Reading a Mixed-Charge Groove: Which Side Chains Suit This Ralstonia Target?

How can one small protein satisfy a surface that is greasy in one spot and charged in the next? That is the problem posed by this target, a signal peptide protein from Ralstonia, of which the sequence shown may be one domain. Its strands carry acidic Asp84 and Glu86 close to basic Arg70, while Ala88 and Leu102 offer small nonpolar patches. Loops around them add Pro62, Gly66, Ala67, Arg68, Arg168 and Val171. A binder must bury nonpolar side chains in the right places and set each charge opposite its partner.

No laboratory test stands behind any of this: the structures are computed, and so is every effect on binding.

Target sequence: MSPEDLRDGLRLHPHSRVGAHRRSRKARRMATSLSIVSLLGSLTSASAAMAQSVAGYYETRPDAGGARNRMCIASGPGNTLAVDIESAYCPGPSPECYNARLGSIQFNARLAGHAMRYDDGHGCRVDITFRRSGARVLQAAHCRGAQDYNDLEASGVYRRVKPEVDDRDCVP

Starting binder sequence: MKTKFKNPQEIQDYMFEQLEEILKDGPPRKERQLIYLDILLDIKLVAKLNLKNIKTAKKLAEKIIEKYKEIVERLKREKQ

Predicted complex (target, then binder):
């Protein structure tokens, strides 16, 4: 294995922008009226419970055909969830993984029942169906993140590793 | 050891050097490809964070290096 082979697999731009729109987790504004909050609590509580049921860090199984994919799902703006999917795939059989291929996509989408759908209007479509302890992802056609040289290869079965995302997982 | 970095590439280079050393004594050949892919994803994550805060990115890089030391040692024990 050589360092040059590993670096070729990354194909990252030196000036990659940090995960676009990583907003600071600034604390709440005190603009919320107490009386209004009490009336809306039951509806927002149901939406929050459904979001919490799918939020977290997900991975494809280690034996999934030579691919290592990660998915992070966290709270997004409004009633959306923020999703990051990162794919890594080795096209050859070599244990040193010459020419590794990395792709990603980030989006916000609503959870509808146990499913989530993203469509960029340009041929990239990602459907996620959630199950008790995981998710199935189906990617239609080509998806490519702005910072990536390779297409995303997101399709597969993901296991939910934990119900929260931290800085070491991925950045939705 | 290098403790100051000017740009994301320098953190990336440092991580490659350290992780390559870990892999030399490394995991069984069967797991090596998947570990490489995980390493590449982690280096990508550090590069993304470095654009926001180099201090945070450096701390994460150090934790990732420690993570793979532990993973490789565990795999050696499990492959009796």
């Amino acid at each position: 294995m050589s360092p040059e082979d590993l670096r070729d697999g990354l194909r990252l731009h030196p000036h990659s922008r940090v995960g676009a729109h990583r907003r600071s987790r600034k604390a709440r504004r005190m603009a919320t009226s107490l009386s209004i909050v009490s009336l809306l609590g039951s509806l927002t509580s149901a939406s929050a419970a459904m979001a919490q049921s799918v939020a977290g860090y997900y991975e494809t199984r280690p034996d999934a055909g030579g691919a290592r994919n990660r998915m992070c799902i966290a709270s997004g703006p409004g009633n959306t969830l923020a999703v990051d999917i990162e794919s890594a795939y080795c096209p050859g059989p070599s244990p040193e993984c010459y020419n590794a291929r990395l792709g990603s996509i980030q989006f916000n989408a609503r959870l509808a029942g146990h499913a989530m759908r993203y469509d960029d209007g340009h041929g990239c479509r990602v459907d996620i169906t959630f199950r008790r302890s995981g998710a199935r992802v189906l990617q239609a056609a080509h998806c490519r993140g702005a910072q990536d040289y390779n297409d995303l290869e997101a399709s597969g079965v993901y296991r939910r590793v934990k119900p929260e995302v931290d800085d070491r997982d991925c950045v939705p | 050891m290098k403790t100051k970095f000017k740009n994301p590439q320098e953190i990336q280079d440092y991580m490659f050097e350290q992780l390559e050393e870990i892999l030399k004594d490394g995991p069984p050949r069967k797991e090596r490809q998947l570990i490489y892919l995980d390493i590449l994803l982690d280096i990508k994550l550090v590069a993304k964070l470095n654009l926001k805060n180099i201090k945070t990115a450096k701390k994460l890089a150090e934790k990732i290096i420690e993570k793979y030391k532990e993973i490789v040692e565990r795999l050696k024990r499990e492959k009796q």

The starting binder has 80 residues and three helices, and helix 2 makes most of the contacts. There, Leu37, Leu41 and Leu45 cover nonpolar parts of the target, while Asp38 and Asp42 pair with its arginines. This design is the first template. Each variant is compared with the current template and replaces it only if its computed binding is better.

What does Arg32Lys + Leu45Asp, both in helix 2, do to the template? Computed binding goes down sharply, and the template stays as it is. Leu45 lies against the target's Arg168, Asp169, Cys170 and Val171, while Arg32 only grazes Glu96. The model finds no settled pose for the variant. Arg32Lys keeps its positive charge, so a likelier problem is the acid at 45, which gives up nonpolar contact and sits near the target's own Asp169.

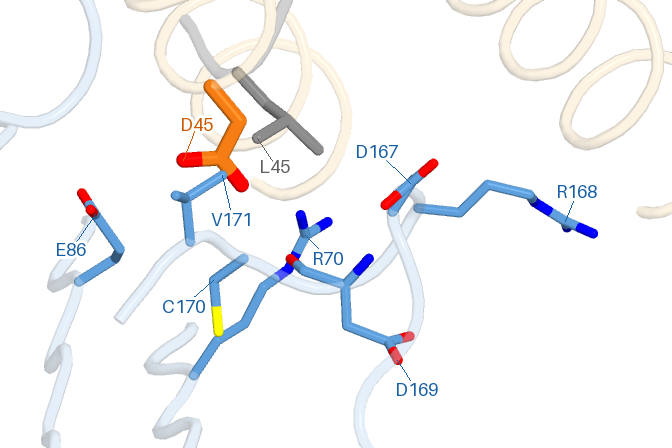
Close-up of Leu45Asp with the old side chain gray, the new one orange and the target's Arg70, Glu86, Asp167, Arg168, Asp169, Cys170 and Val171 blue, the variant laid onto the earlier design's pose. In every panel, a dashed line is a polar contact in that particular model; only those that persist from model to model count as bonds in the text.

How does the template respond to Leu23Gln + Leu41Ala + Leu49Met, the first in helix 1 and the others in helix 2? The variant is predicted to bind far more weakly, so none of these changes is kept. Leu41 covers the target's Arg68, Arg70, Glu86 and Ala88, Leu49 touches Val171, and Leu23 has no steady contact. No reliable placement emerges for the variant. Alanine is much smaller than leucine and probably leaves space unfilled at 41, though the three changes cannot be separated.

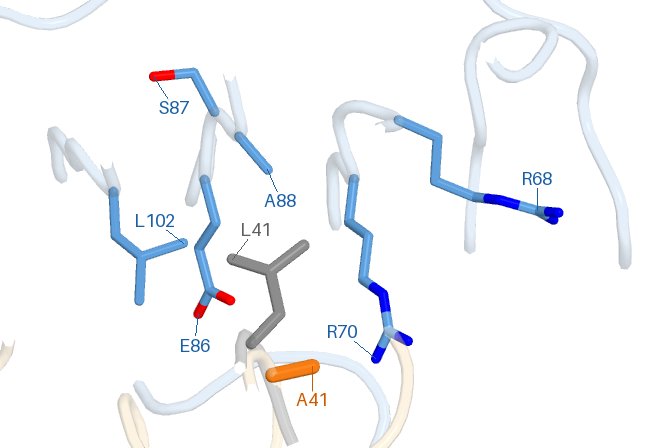
Close-up of Leu41Ala with the target's Arg68, Arg70, Glu86, Ser87, Ala88 and Leu102.

What if three helix 2 leucines change together, as Leu34Ile + Leu41Ile + Leu49Arg? This variant is predicted to strengthen binding and becomes the new template, with all three changes carried forward. Position 34 touched only the target's Pro62; Ile34 also reaches Gly66 and Arg68. Ile41 keeps Arg70, Glu86 and Ala88 but loses Arg68. Leu49 touched Val171, whereas Arg49 forms salt bridges with Asp84 and Glu86, lies against Gln106 and hydrogen-bonds to the backbone of Val171. The binder shifts, and helix 1 loses contacts with Arg7 and Leu10. A positive charge facing two acids is a plausible source of the gain, but the changes were not tested apart.

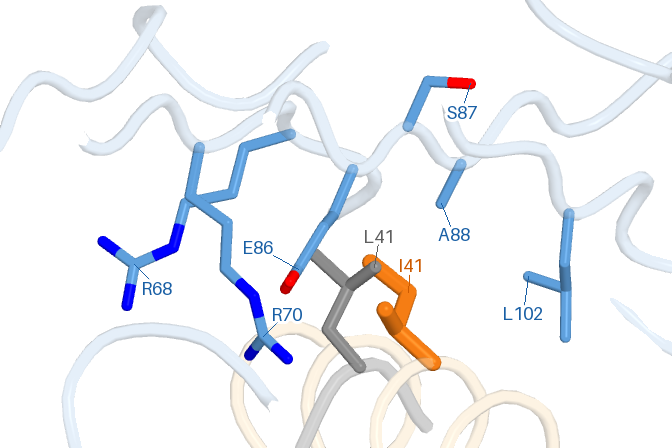
Close-up of Leu41Ile with the target's Arg68, Arg70, Glu86, Ser87, Ala88 and Leu102.

Can helix 2 take a grease-for-charge swap at one position and a charge reversal at another, in Lys44Leu + Arg49Glu? Computed binding goes down by a wide margin; the template keeps Lys44 and Arg49. In the template, Lys44 touches the target's Leu102 and hydrogen-bonds to its backbone, and Arg49 pairs with Asp84 and Glu86. The variant has no dependable pose to compare. Glu49 would place a negative charge near those two acids, so repulsion is a reasonable inference, with any share due to Leu44 unknown.

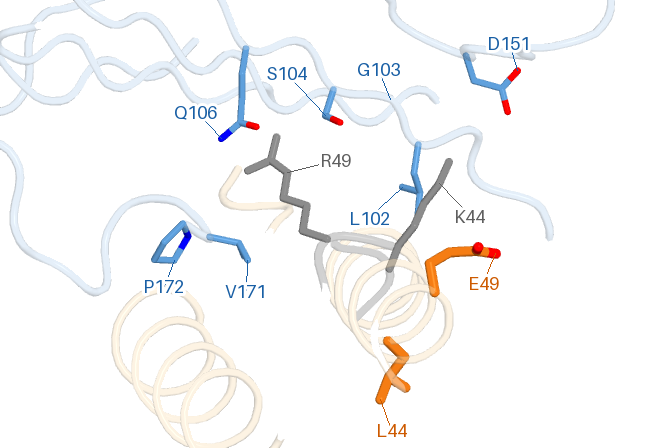
Close-up of Arg49Glu and Lys44Leu with the target's Leu102, Gly103, Ser104, Gln106, Asp151, Val171 and Pro172, the variant laid onto the earlier design's pose.

What follows from Leu37Phe + Leu40Ala in helix 2 plus Leu75Arg in helix 3? Binding is predicted to weaken greatly, and the template is retained. Leu37 rests on the target's Gly66, Ala67 and Cys97, Leu40 has only a faint brush with Ala100 and Leu102, and Leu75 has no steady contact. The model cannot place the variant with confidence. Phenylalanine is bulkier than leucine and may crowd the surface at 37, but the other changes could contribute.

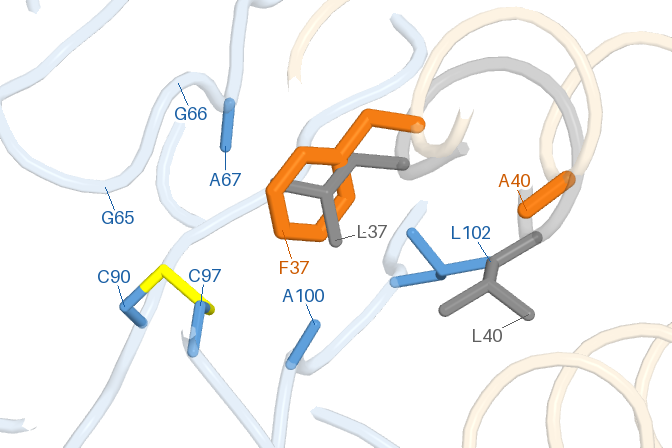
Close-up of Leu37Phe and Leu40Ala with the target's Gly65, Gly66, Ala67, Cys90, Cys97, Ala100 and Leu102.

Does the template tolerate Asp38Gly + Arg49His, two changes to charged residues in helix 2? The answer is a large predicted loss of binding, so Asp38 and Arg49 remain. Asp38 forms a salt bridge with the target's Arg68, and Arg49 forms its own with Asp84 and Glu86. With the variant, no trustworthy pose appears. Glycine has no side chain to pair with Arg68, and histidine is a shorter, less reliably charged substitute for arginine; either could matter.

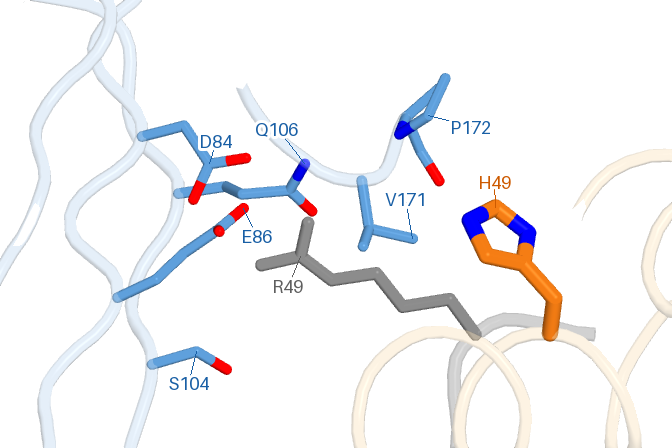
Close-up of Arg49His with the target's Asp84, Glu86, Ser104, Gln106, Val171 and Pro172, the variant laid onto the earlier design's pose.

What happens when aromatic rings arrive in helices 2 and 3 through Asp38Tyr + Arg74Tyr + Leu75Phe? Computed binding falls steeply, leaving the template in place. Asp38 pairs with the target's Arg68, Arg74 touches Ser2, and Leu75 makes no steady contact. Again the prediction gives no firm pose. Tyrosine normally carries no charge, so it cannot replace the aspartate's salt bridge, a likely but not isolated part of the loss.

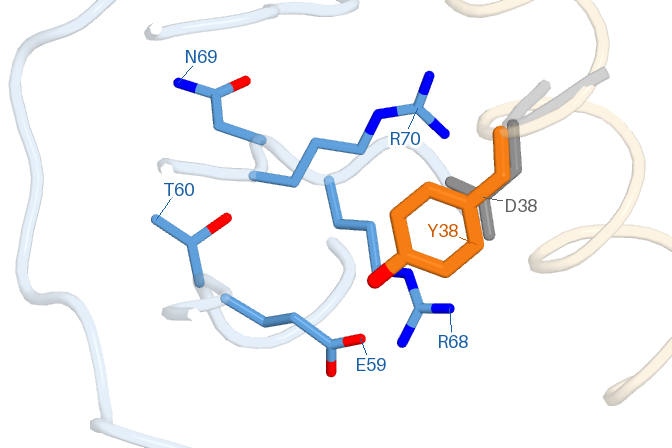
Close-up of Asp38Tyr with the target's Glu59, Thr60, Arg68, Asn69 and Arg70, the variant laid onto the earlier design's pose.

Is Leu37Met + Lys44Arg + Glu78Gln, with two changes in helix 2 and one in helix 3, close enough to the template to match it? The variant is predicted to bind much less strongly, and nothing is carried forward. Met37 touches the same target residues as Leu37: Gly66, Ala67 and Cys97. Arg44 still touches Leu102 but loses the hydrogen bond to its backbone. Position 78 has no steady contact either way. The binder shifts, Asp42 loses Val171 and Leu45 loses Ser104, while Lys48 gains a hydrogen bond to Ser104. These small differences do not fully account for so large a drop.

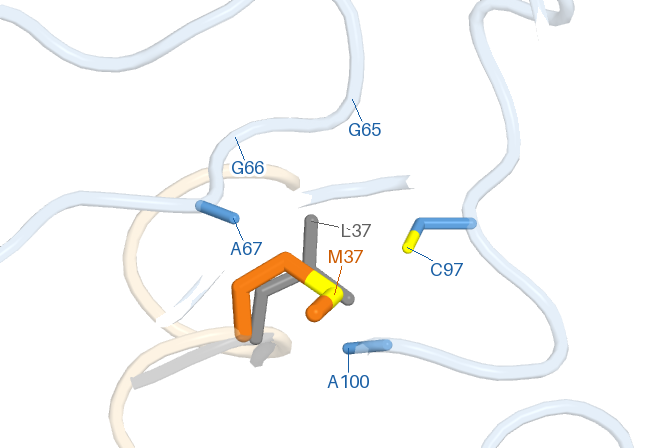
Close-up of Leu37Met with the target's Gly65, Gly66, Ala67, Cys97 and Ala100, the old binder laid onto the new pose.

And Ile34Val + Lys44Arg in helix 2, joined by Tyr68Met in helix 3? Computed binding goes down strongly; the template keeps its own residues at all three positions. Ile34 covers the target's Pro62, Gly66 and Arg68, Lys44 engages Leu102, and Tyr68 only skims Arg70. The variant yields no clear pose, so its contacts cannot show which change matters. Valine is slightly smaller than isoleucine and may fill less space, but that is only one possibility.

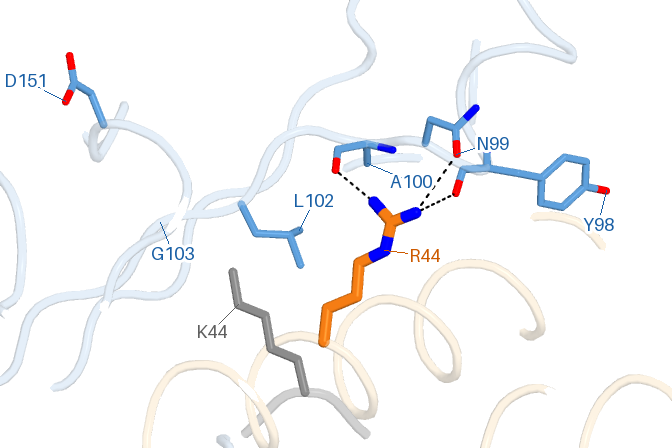
Close-up of Lys44Arg with the target's Tyr98, Asn99, Ala100, Leu102, Gly103 and Asp151.

If charge is preserved but length altered, as in Asp42Glu in helix 2 + Glu66Asp in helix 3, what is the effect? There is a marked predicted weakening, and the template does not change. Asp42 forms a salt bridge with the target's Arg70 and touches Val171, even though Glu86 nearby has the same charge. Glu66 comes only lightly near Arg168. The model offers no firm pose for the variant. The longer acid at 42 may fit this tight mix of charges less well, although Glu66Asp is not ruled out.

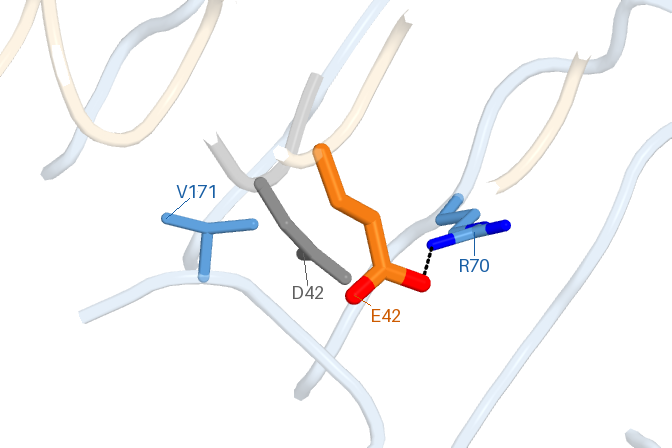
Close-up of Asp42Glu with the target's Arg70 and Val171.

What does the model make of Arg29Lys + Asp38Tyr in helix 2 combined with Glu70Tyr in helix 3? Binding is predicted to be far weaker, so the template stands. Its Arg29 pairs with the target's Glu96, Asp38 with Arg68, and Glu70 with Arg168. No convincing pose is found for the variant. Lysine keeps a positive charge, but the two tyrosines remove negative charges that face arginines, which probably hurts.

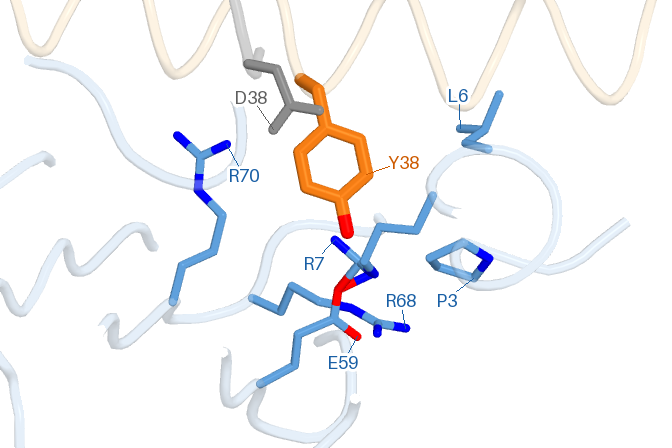
Close-up of Asp38Tyr with the target's Pro3, Leu6, Arg7, Glu59, Arg68 and Arg70.

Can a larger side chain in helix 2 help, in Leu45Trp + Lys48Asn? Computed binding drops a long way, and both changes are left behind. Leu45 touches the target's Glu86, Ser104 and Val171; Trp45 keeps these and adds Leu102 and Gly103. Asn48 meets Tyr149, where Lys48 only grazed Ser104. Yet the binder shifts, and Ile34 loses Pro62, Gly66 and Arg68. Tryptophan's bulk may force that trade, though Lys48Asn came with it.

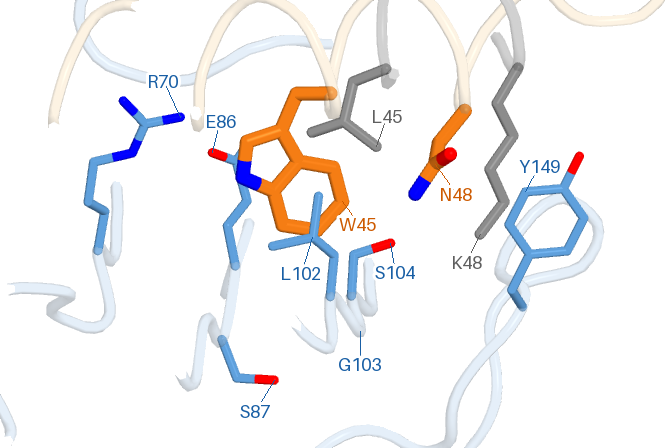
Close-up of Leu45Trp and Lys48Asn with the target's Arg70, Glu86, Ser87, Leu102, Gly103, Ser104 and Tyr149.

What is the result of Lys44Gln in helix 2 + Leu51Trp in the loop after it? This variant is predicted to strengthen binding; it becomes the template, and both changes are carried forward. Gln44 still touches the target's Leu102 but lacks the lysine's hydrogen bond to its backbone. Position 51 has no steady contact before or after. Elsewhere, Lys48 gains a hydrogen bond to Ser104 and Arg49 gains contact with Pro172. Those gains may help, but the contacts do not show which change brings them.

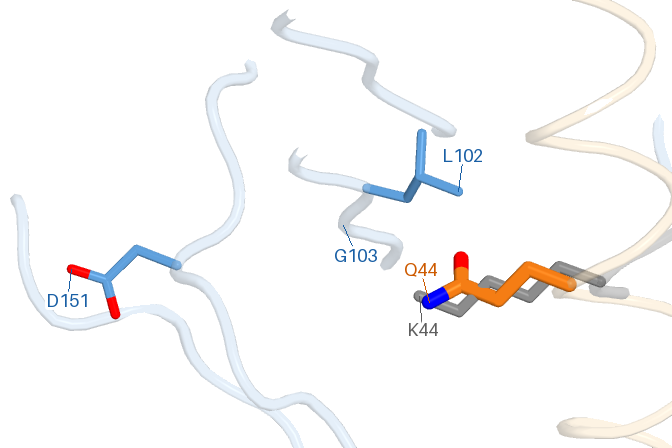
Close-up of Lys44Gln with the target's Leu102, Gly103 and Asp151.

How does this template fare with Ile41Leu + Ile43Tyr in helix 2? Computed binding goes down, so both isoleucines stay. Leu41 actually touches more of the target, adding Glu86 and Ser87 to Arg70 and Ala88, and position 43 has no steady contact either way. The pose shifts: Gln33 loses its hydrogen bond to the backbone of Gly65, and Ile34 loses Arg68. Those losses may outweigh the extra contact at 41, but the cause is not isolated.

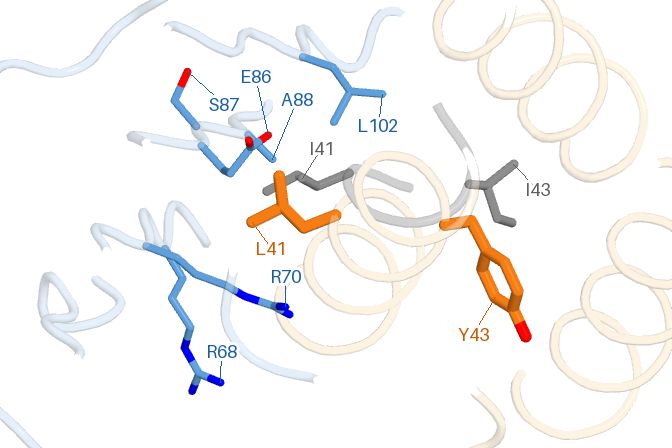
Close-up of Ile41Leu and Ile43Tyr with the target's Arg68, Arg70, Glu86, Ser87, Ala88 and Leu102.

What changes with Leu37Thr in helix 2 + Glu70Trp in helix 3? The variant is predicted to weaken binding severely, and the template is kept. Thr37 gains a hydrogen bond to the backbone of the target's Gly65 but loses Ala67, keeping Gly66 and Cys97. Trp70 has no steady contact, where Glu70 paired with Arg168. Ile34 also loses Pro62 and Gly66 as the binder moves. Less nonpolar surface at 37 and a lost charge pair at 70 are both plausible reasons.

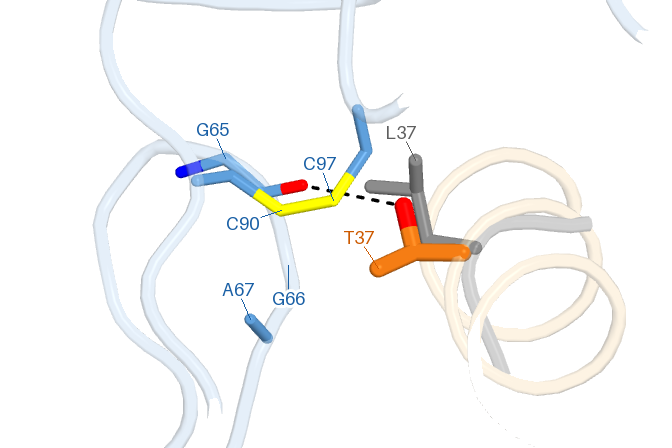
Close-up of Leu37Thr with the target's Gly65, Gly66, Ala67, Cys90 and Cys97, the old binder laid onto the new pose.

Do the nonpolar swaps Ile34Val in helix 2 + Leu60Phe in helix 3 alter the prediction? They do: computed binding goes down, and the template remains. Val34 touches the same target residues as Ile34, namely Pro62, Gly66 and Arg68, and Phe60 still meets Pro172. The pose shifts, with Val46 gaining Val171 and Leu45 losing Ser104. The contacts leave this result largely unexplained.

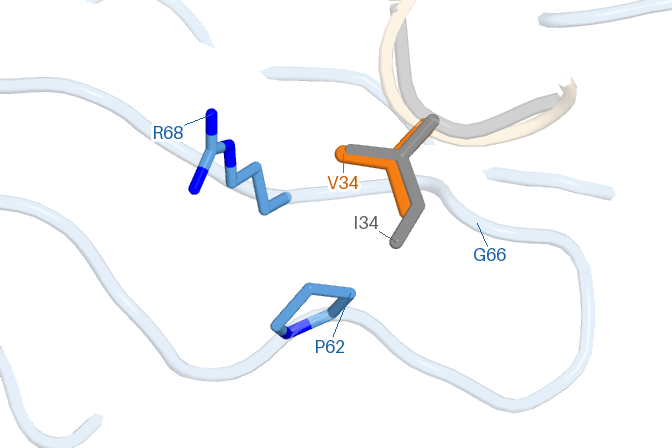
Close-up of Ile34Val with the target's Pro62, Gly66 and Arg68, the old binder laid onto the new pose.

What if polarity is exchanged at two helix 2 positions, with Ile34Asn + Arg49Leu? Binding is predicted to weaken heavily, and neither change is adopted. Asn34 has no steady contact, so the target's Pro62, Gly66 and Arg68 are all lost there. Leu49 touches only Gly103, giving up the salt bridges with Asp84 and Glu86. An uncharged side chain cannot pair with those acids, and a polar one suits the nonpolar spot at 34 poorly; both may contribute.

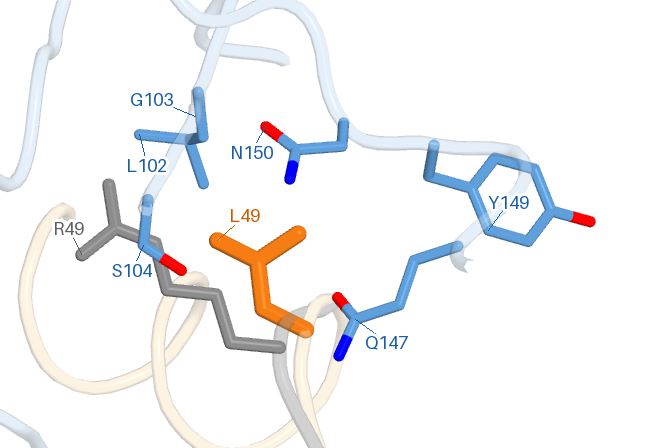
Close-up of Arg49Leu with the target's Leu102, Gly103, Ser104, Gln147, Tyr149 and Asn150, the old binder laid onto the new pose.

The best design overall is therefore the standing template, which carries Leu34Ile, Leu41Ile, Lys44Gln, Leu49Arg and Leu51Trp and is predicted to bind better than the start.

Final binder sequence: MKTKFKNPQEIQDYMFEQLEEILKDGPPRKERQIIYLDILIDIQLVAKRNWKNIKTAKKLAEKIIEKYKEIVERLKREKQ

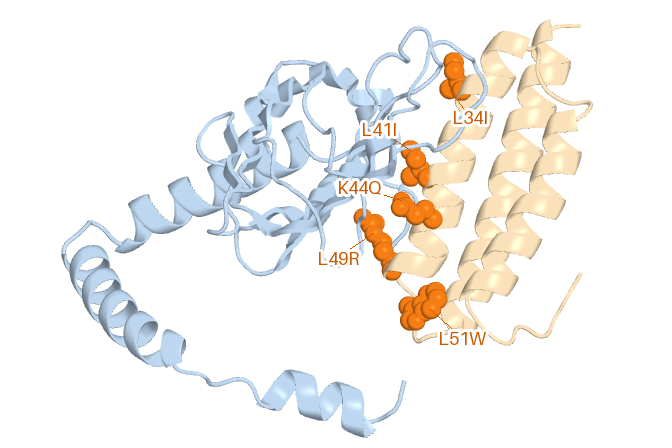
The whole final complex, with the target pale blue, the binder pale orange and the side chains that differ from the start shown as orange spheres.

So what does this target want from a binder? Every variant combined changes, so these lessons are tendencies in the predictions, not proofs. Helix 2 carries most of the interface. The predictions favor isoleucine at 34 and 41, and leucine at 37 and 45, to cover nonpolar surface; the alanine, asparagine, aspartate, threonine and larger aromatic residues tried at these positions all came with losses. Even close relatives such as valine at 34 or methionine at 37 did so, for reasons the contacts leave unclear. Aspartate is favored at 38 and 42, facing the target's Arg68 and Arg70, and arginine at 49, facing Asp84 and Glu86, where glutamate, histidine and leucine all accompanied large predicted losses. Glutamine at 44 came with a gain, while arginine and leucine there did not. In helix 3, Glu70 pairs with Arg168, and both aromatic replacements came with losses. The predictions advise against removing or reversing a paired charge, and against judging a change by its number of contacts alone: Trp45 and Leu41 each touched more of the target, yet their variants were predicted to bind less well.